The target is an arsenate reductase from the fungal family Mortierellaceae. The site considered here is a surface of loops and helices that mixes charged and hydrophobic side chains, and the binder is an 84-residue minibinder with two helices.

Target sequence: MKPPMITIYHNPRSAVSREALRLLKQASTHQVFRVDLVQNITESPTAAQVTAICGYLGKGVPERGARMLLVPEARMAHTVAQAIEAIQADPTFLKKPLLVNWVQSRAVIADPPYIVKDFVKGVGLKAGNQ

Starting binder sequence: NIRANLRELRYIIRYYLRTYRRIIRKFYRRIRRAFARAARNGESRAALDEALQEIDEEFRAALRRAYRYFLFQLRKFLREVAAQ

Backbone model:
Amino acid sequence: MKPPMITIYHNPRSAVSREALRLLKQASTHQVFRVDLVQNITESPTAAQVTAICGYLGKGVPERGARMLLVPEARMAHTVAQAIEAIQADPTFLKKPLLVNWVQSRAVIADPPYIVKDFVKGVGLKAGNQ
Amino acid sequence: NIRANLRELRYIIRYYLRTYRRIIRKFYRRIRRAFARAARNGESRAALDEALQEIDEEFRAALRRAYRYFLFQLRKFLREVAAQ
């Protein structure tokens, strides 16, 4: 079976994001899951992915998720469509660090970084018979 | 119409100026807290300088994002006016 994967949209120039990545990688050495690291400034989620993330972050209220997904400087946007438009225009408007578990339909802004520890609870396969 | 267009333009400009002021206040407070922490904890000059450099990098990035967002909104506004 393939181990679960957690995607992190990472800002290497942010201390918060570096600590979040460190905690995530530390957890992945104790729990069986893979880390999908997205740190290239030009790599941003697609429109479909932003839509999904807004739903995950907003806990069923996508407009709340859209505001959480944007950096404070870009929060003139209030809808999912506006968030998509902003992020497509400039990927740096995506608030980082962002963690996404696509299979479990969960997402979180890992600021402060210790949120990573809660996010990874129960994620991954423990070594078993096989 | 001209009046609605001018209201939207003013809103875009005011949002940028408000955001700019917010960024300045935020990073001034962070700088003050970094100095206070260093004094309180007896931190080395090197540790303080590292913290201040990190604050500076975040400050510059925040200002850049605010300006780029202003330009994005302005371009969108001009495109919408042209389509009227």

The site includes the target loop from Val71 to Met76, a mostly helical stretch from Glu85 to Phe93, and a segment bearing Arg13 and Arg18. All structures and binding effects described here are predicted by computation, and none has been measured. Each variant is made from, and compared with, the best design so far, called the template.

## Variant 1

Problem: What does E8I+T19Y+E58W+A62K do to the starting design?

Solution: It is predicted to be very harmful. In the template, binder Thr19 rests against target Glu73, while the other three residues only graze the target. The variant has no reliable modelled placement, so its contacts are unknown. Crowding by larger side chains is plausible, but no single replacement can be blamed.

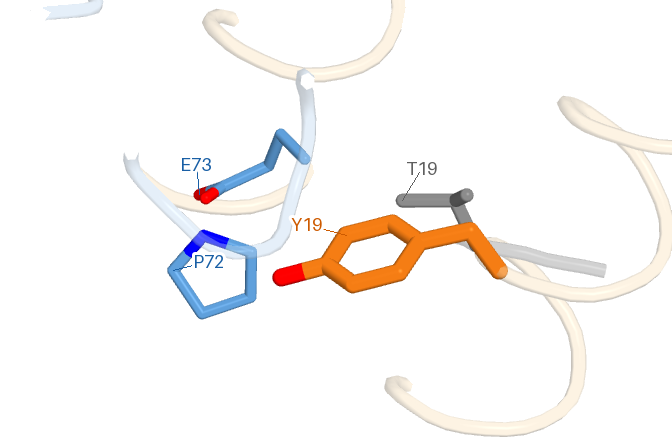
T19Y beside target Pro72 and Glu73, with the old side chain in gray, the new one in orange and target residues in blue. Each close-up shows one of several predicted models, with close polar atoms joined by dashes; the text follows the consensus of the predictions, so the two can differ.

## Variant 2

Problem: How does Y15F+E54D+Y69F+Q73E fare?

Solution: This set is predicted to be very harmful. In the template, binder Tyr15 and Tyr69 hydrogen-bond to the target backbone around Met76, binder Glu54 forms a salt bridge with target Arg18, and binder Gln73 lies against target Met76. The variant removes two hydroxyls, shortens an acid and adds a charge beside the methionine. It cannot be placed with confidence, leaving open which change matters.

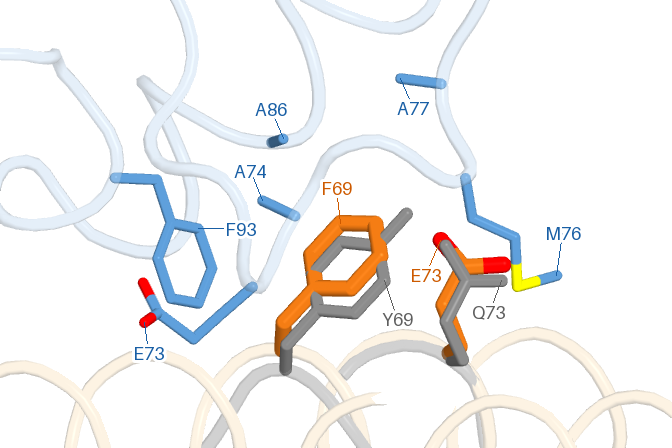
Y69F+Q73E laid onto the template's pose, near target Glu73, Met76 and Phe93.

## Variant 3

Problem: What follows from Y11E+R14G+Y15F+Y69F?

Solution: The combination is predicted to be helpful and becomes the template. Binder Phe15 and Phe69 give up the tyrosines' backbone hydrogen bonds but keep their packing, the first against target Glu73, Arg75 and Met76, the second against target Glu73, Ala74, Met76 and Phe93. Binder position 11 largely withdraws from the methionine, and position 14 has no lasting contact before or after. The rings seem to matter more than their hydroxyls, though the contacts do not explain the gain.

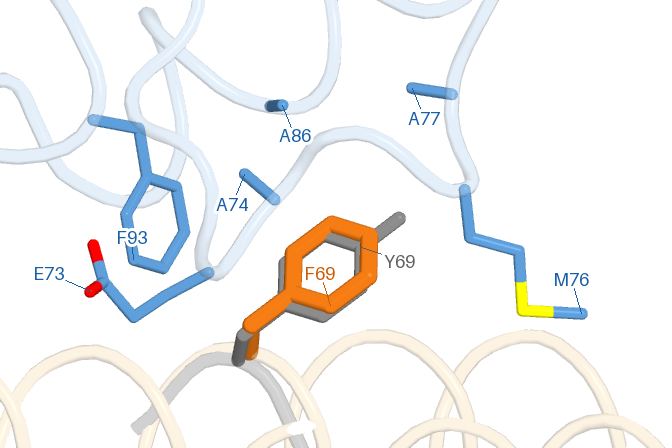
Y69F among target Glu73, Ala74, Met76 and Phe93.

## Variant 4

Problem: How does F15Y+E54V+R68M+F72L compare with the template?

Solution: It is predicted to be harmful. Binder Tyr15 recovers its backbone hydrogen bonds, but binder Val54 and Met68 lose the salt bridges to target Arg18 and Asp90, respectively. Binder Leu72 still meets target Ala86 and Ala89 but no longer reaches Glu85. The lost charge pairs and reduced packing may outweigh anything the hydroxyl offers.

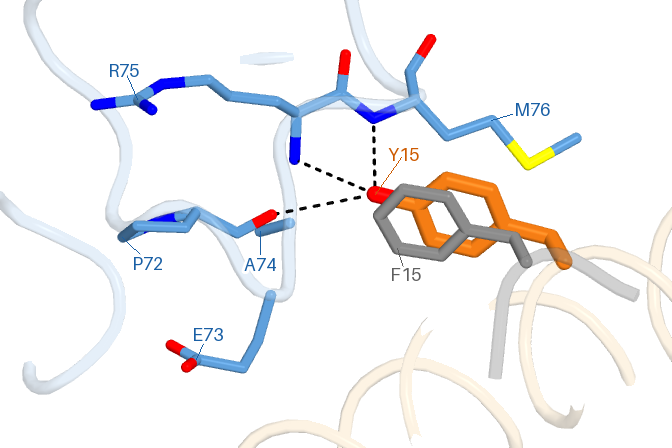
F15Y beside the target loop from Pro72 to Met76.

## Variant 5

Problem: What is the effect of F15Q+R22V+I23L+A62M?

Solution: The effect is predicted to be very harmful. Binder Phe15 covers target Glu73, Arg75 and Met76, whereas glutamine keeps only the methionine. Target Glu73 also loses its salt bridge with binder Arg22 and its contacts with binder positions 23 and 69, while gaining one with binder Met62. A looser hold on this loop is a likely cause.

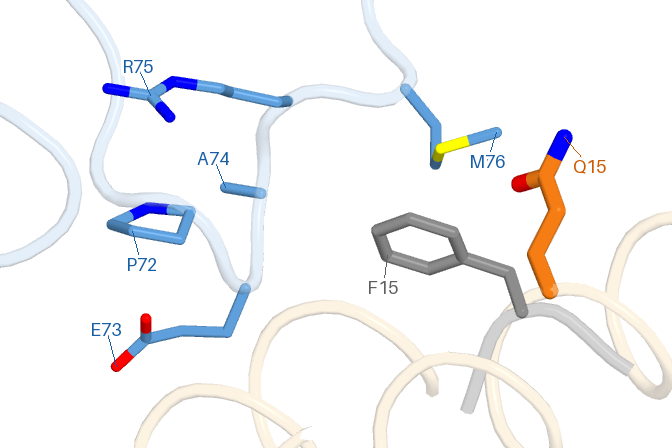
F15Q next to target Glu73, Arg75 and Met76.

## Variant 6

Problem: What happens with I23V+D56T+A61D+F72Y?

Solution: These replacements are predicted to be helpful and are all carried forward. Binder Asp61 forms a salt bridge with target Arg13, where alanine offered no steady contact. Binder Tyr72 keeps the ring's packing along target Glu85, Ala86 and Ala89 and adds a hydrogen bond to that glutamate. Contacts at binder positions 23 and 56 are unchanged. Either new polar interaction could account for the gain, which comes even though binder Arg64 now sits near the like-charged target Arg13.

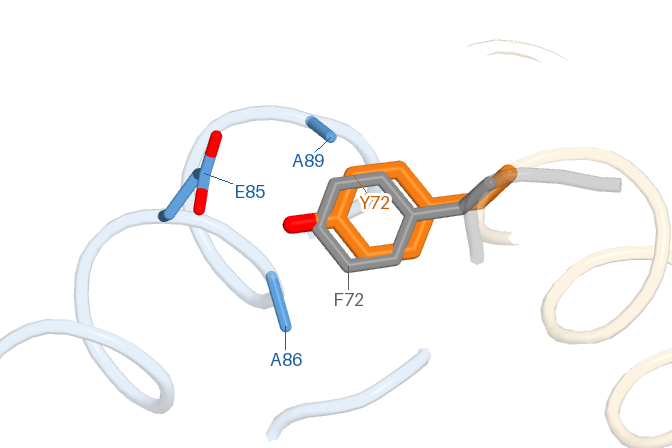
F72Y alongside target Glu85, Ala86 and Ala89.

## Variant 7

Problem: How does the design respond to E54D+E57T?

Solution: The pair is predicted to be helpful and enters the template. Binder Glu54, which by now only brushes target Ala15 and Arg18, gives way to an aspartate that sits against the alanine and forms a salt bridge with the arginine. Binder Thr57 gains contact with target Arg13, and binder Arg64 is no longer close to that positive charge. Shorter side chains appear to fit this segment better.

Three replacements from variant 2 have now appeared in helpful sets. That casts suspicion on the fourth, Q73E, although the surrounding sequences differ.

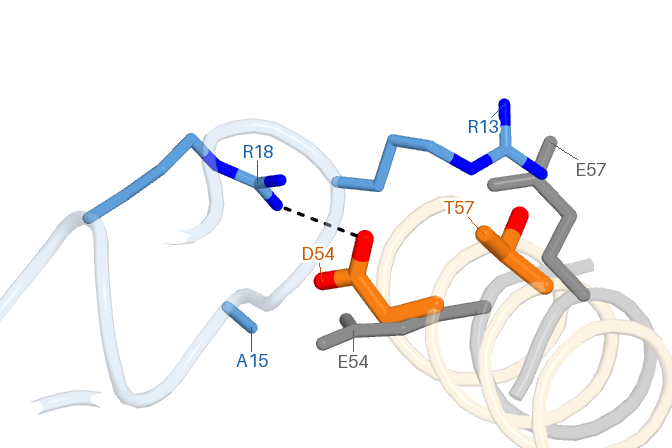
E54D+E57T with target Arg13, Ala15 and Arg18.

## Variant 8

Problem: What should be expected of I2L+A39R+A46G+D49N?

Solution: It is predicted to be harmless, with no real gain, so the template stays. None of these binder positions holds a contact with the target before or after. Binder Arg64 again approaches target Arg13, apparently at little cost.

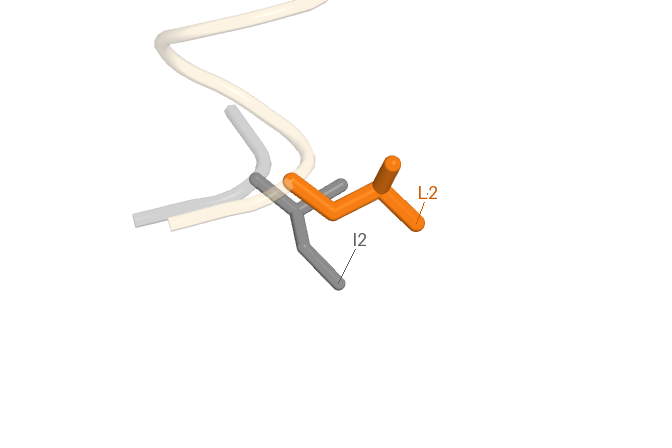
I2L, with no target residue near enough to draw.

## Variant 9

Problem: How does F15Y+T56D+D61A+F69Y turn out?

Solution: Restoring these four starting residues is predicted to be harmful. Binder Ala61 loses the salt bridge to target Arg13, while binder position 56 stays out of contact. Both tyrosines keep the ring packing, but only binder Tyr15 regains backbone hydrogen bonds. As in variant 4, those bonds do not seem to make up for lost charge pairing, perhaps because a hydroxyl must shed water to form them.

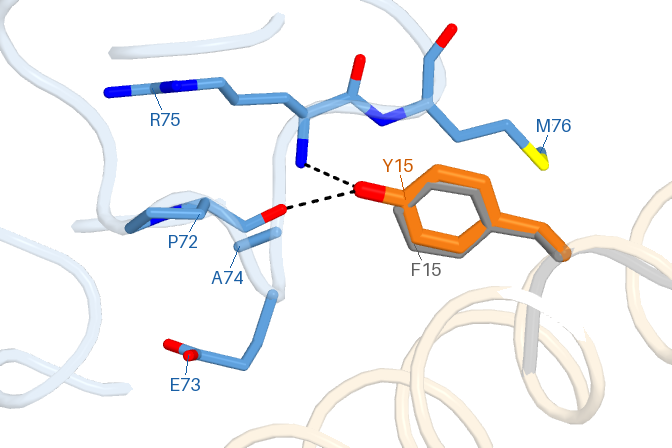
F15Y with target Pro72, Glu73, Arg75 and Met76.

## Variant 10

Problem: What comes of L17I+A46G+Q53R+T57I?

Solution: The set is predicted to be harmless, about level with the template, and is not kept. Binder Ile57 leans on target Arg13 as threonine does, suggesting that a branched side chain serves here without a hydroxyl. The other three positions remain out of steady contact.

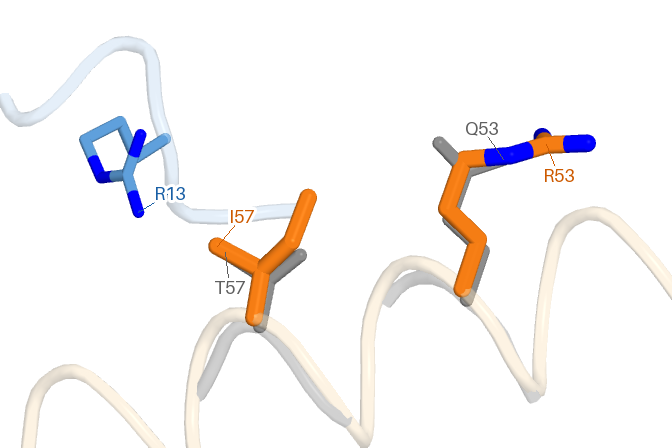
T57I+Q53R shown with target Arg13.

## Variant 11

Problem: What does F15N+D61A+F69Y+Y72F do?

Solution: Together these replacements are predicted to be very harmful. On the target side, Glu73 loses packing from binder positions 15 and 69, Arg75 loses it from position 15, and Glu85 loses its hydrogen bond. Target Arg13 loses both its salt bridge and its contact with binder Thr57, and binder Asp54 slips off target Ala15. A new hydrogen bond from binder Tyr69 to the backbone of target Ala77 apparently cannot offset such widespread losses.

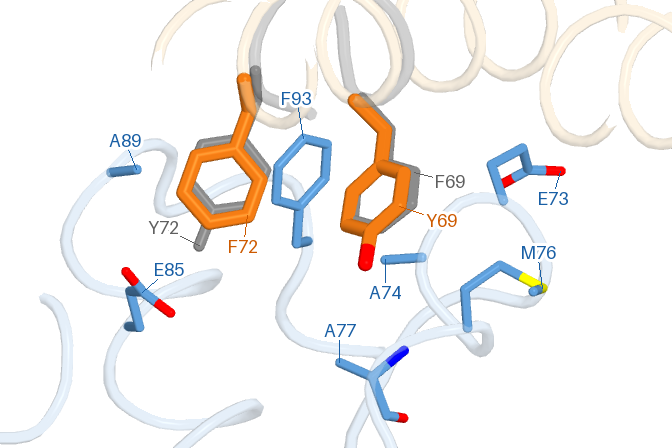
F69Y+Y72F near target Met76, Ala77, Glu85 and Phe93.

## Variant 12

Problem: Where does E11K+R22F+D61R+F69R leave the design?

Solution: It is predicted to be very harmful, and no dependable arrangement of the complex emerges. Judging from the template, binder Arg61 would face target Arg13 with a like charge, and binder Arg69 would bring a charge against hydrophobic target Met76 and Phe93. These seem likelier causes than the changes at binder positions 11 and 22, which only skim the target.

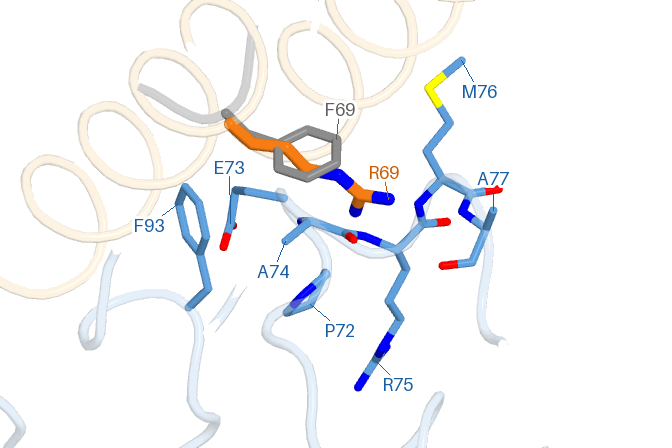
F69R laid onto the template's pose, among target Glu73, Met76 and Phe93.

## Variant 13

Problem: How does E11K+E58G+Y72L+K76E perform?

Solution: This variant is predicted to be very harmful. Its position on the target is uncertain, so the template supplies the clues. There, binder Tyr72 and Lys76 both engage target Glu85. Leucine cannot make the tyrosine's hydrogen bond, and glutamate would turn the lysine's attraction into repulsion. Binder positions 11 and 58 make only faint contact, though glycine may also weaken the second helix.

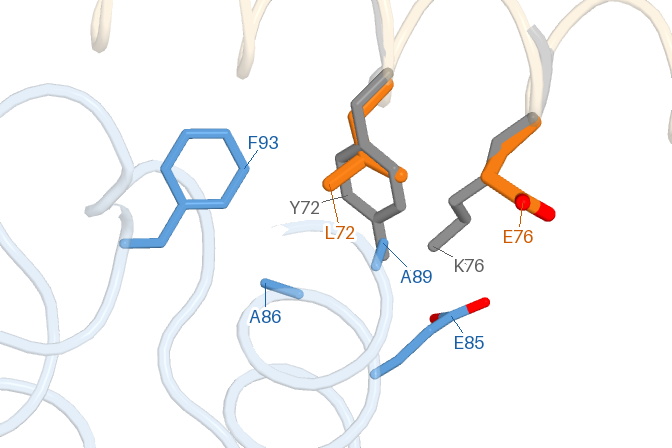
Y72L+K76E laid onto the template's pose, beside target Glu85, Ala86, Ala89 and Phe93.

## Variant 14

Problem: What results from E11L+R22M+E58D+F69W?

Solution: The change is predicted to be harmful. Binder Trp69 keeps the phenylalanine's partners and also reaches target Ala86, but packing is lost between binder Phe15 and target Arg75 and between binder Lys76 and target Glu85. The other replacements alter only marginal contacts. The larger ring may push its neighbours out of place, although it is not tested alone.

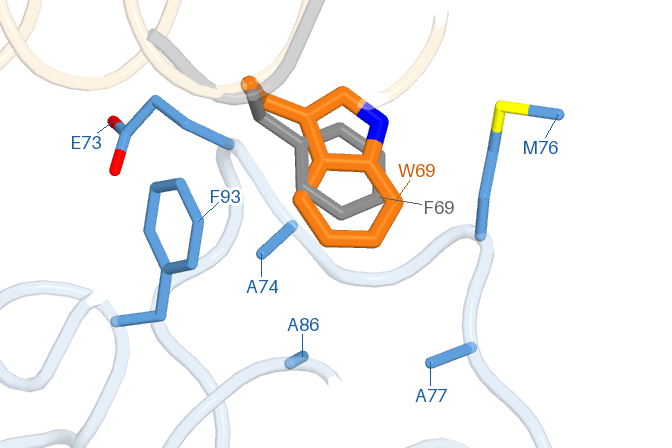
F69W among target Glu73, Met76, Ala86 and Phe93.

## Variant 15

Problem: How does K26E+A39R+T57I+L71Q compare?

Solution: These replacements are predicted to be harmless but bring no advantage, and the template is retained. Binder Ile57 again preserves the contact with target Arg13, and binder Glu58 settles against target Ser14. The other three positions have no lasting target contact, which probably explains why even a charge reversal is tolerated.

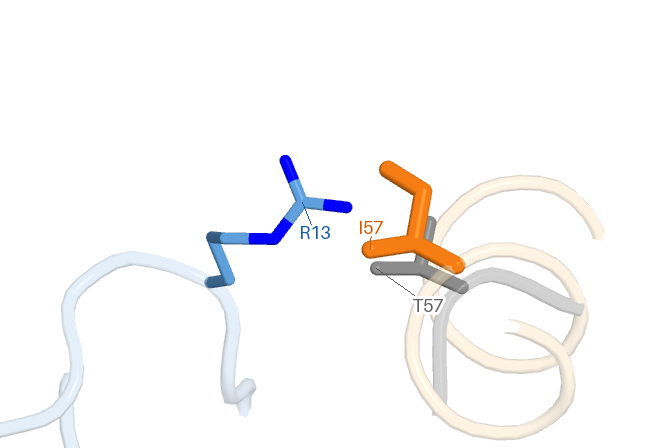
T57I next to target Arg13.

## Variant 16

Problem: What is the effect of A46G+A47E?

Solution: The pair is predicted to be harmless, leaving the template in place. Both positions lie in the binder's second helix, and neither engages the target with its old or new side chain.

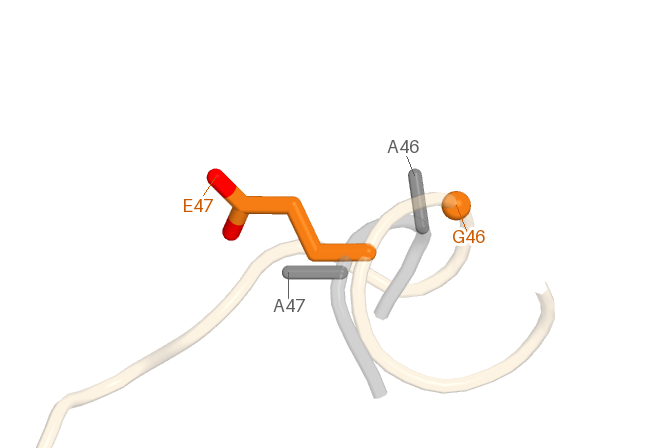
A46G+A47E, with no target residue close enough to show.

## Variant 17

Problem: What happens with R22L+D54N+R68E+Q73N?

Solution: The combination is predicted to be very harmful, and modelling finds no trustworthy complex. In the template, binder Asp54 pairs with target Arg18 and binder Arg68 with target Asp90. The variant neutralizes the acid in the first pair and would set two acids together in the second. That is a plausible cause, since binder Arg22 and Gln73 touch the target only lightly.

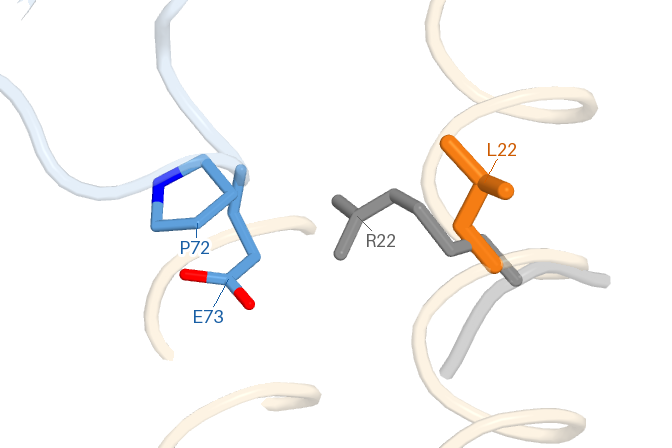
R22L laid onto the template's pose, near target Pro72 and Glu73.

## Variant 18

Problem: How does T57K+E58R fare?

Solution: It is predicted to be very harmful. In the template, binder Thr57 meets target Arg13 and binder Glu58 grazes target Ser14 and Ala15, but neither new side chain holds a contact. Binder Asp54 also loses target Ala15 and Arg18, and binder Arg65 loses target Thr92. Added positive charge probably repels the segment carrying the two target arginines.

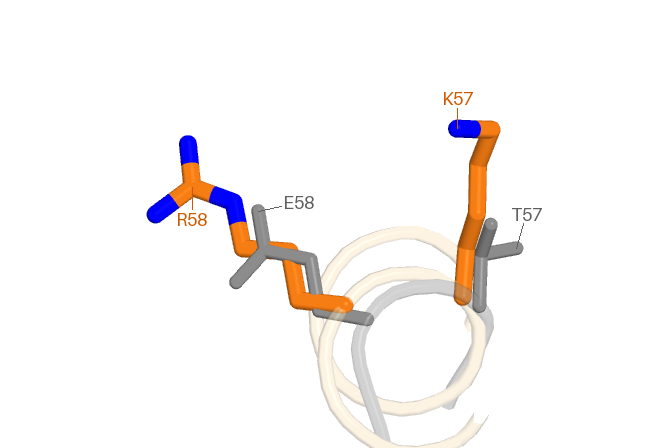
T57K+E58R, with the old binder laid onto the new pose and no target residue near enough to draw.

## What the target wants

The best design overall is variant 7, predicted to be far better than the start. It carries Y11E+R14G+Y15F+Y69F from variant 3, I23V+D56T+A61D+F72Y from variant 6, and its own E54D+E57T.

Final binder sequence: NIRANLRELREIIGFYLRTYRRVIRKFYRRIRRAFARAARNGESRAALDEALQDITTEFRDALRRAYRFFLYQLRKFLREVAAQ

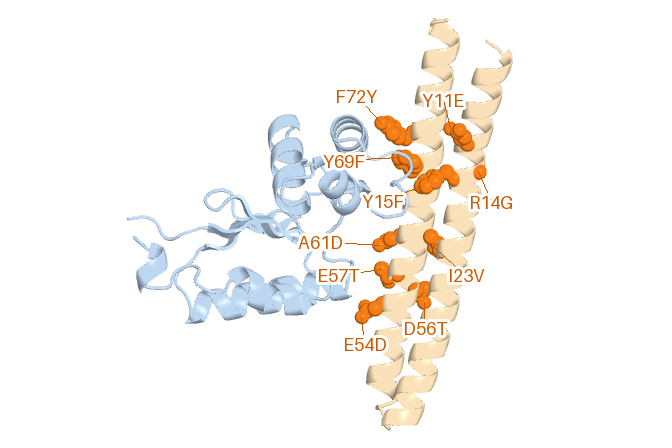
The whole final complex, with the target in pale blue, the binder in pale orange and side chains that differ from the start as orange spheres.

The predictions favor aromatic rings at binder positions 15 and 69, covering the target loop from Glu73 to Met76, with the latter ring also meeting target Phe93. Phenylalanine suffices at both, and hydrogen bonds to the loop's backbone appear dispensable. Binder Thr19 and Ala66 add compact contacts with target Glu73. At binder position 72, tyrosine both lies along the target helix and hydrogen-bonds to its Glu85.

Around these rings, the predictions favor matched charges. Binder Asp54 and Asp61 pair with target Arg18 and Arg13, with threonine or isoleucine at binder position 57 between them. Binder Arg65, Arg68 and Lys76 pair with target Glu73, Asp90 and Glu85, respectively.

Because the replacements come in groups, the warnings are inferences. The predictions disfavor positive charge at binder positions 57, 58 and 61, removal or reversal of the paired charges, an amide side chain at 15, arginine or tryptophan at 69, and possibly an acid at 73. Changes confined to positions away from the interface make little predicted difference.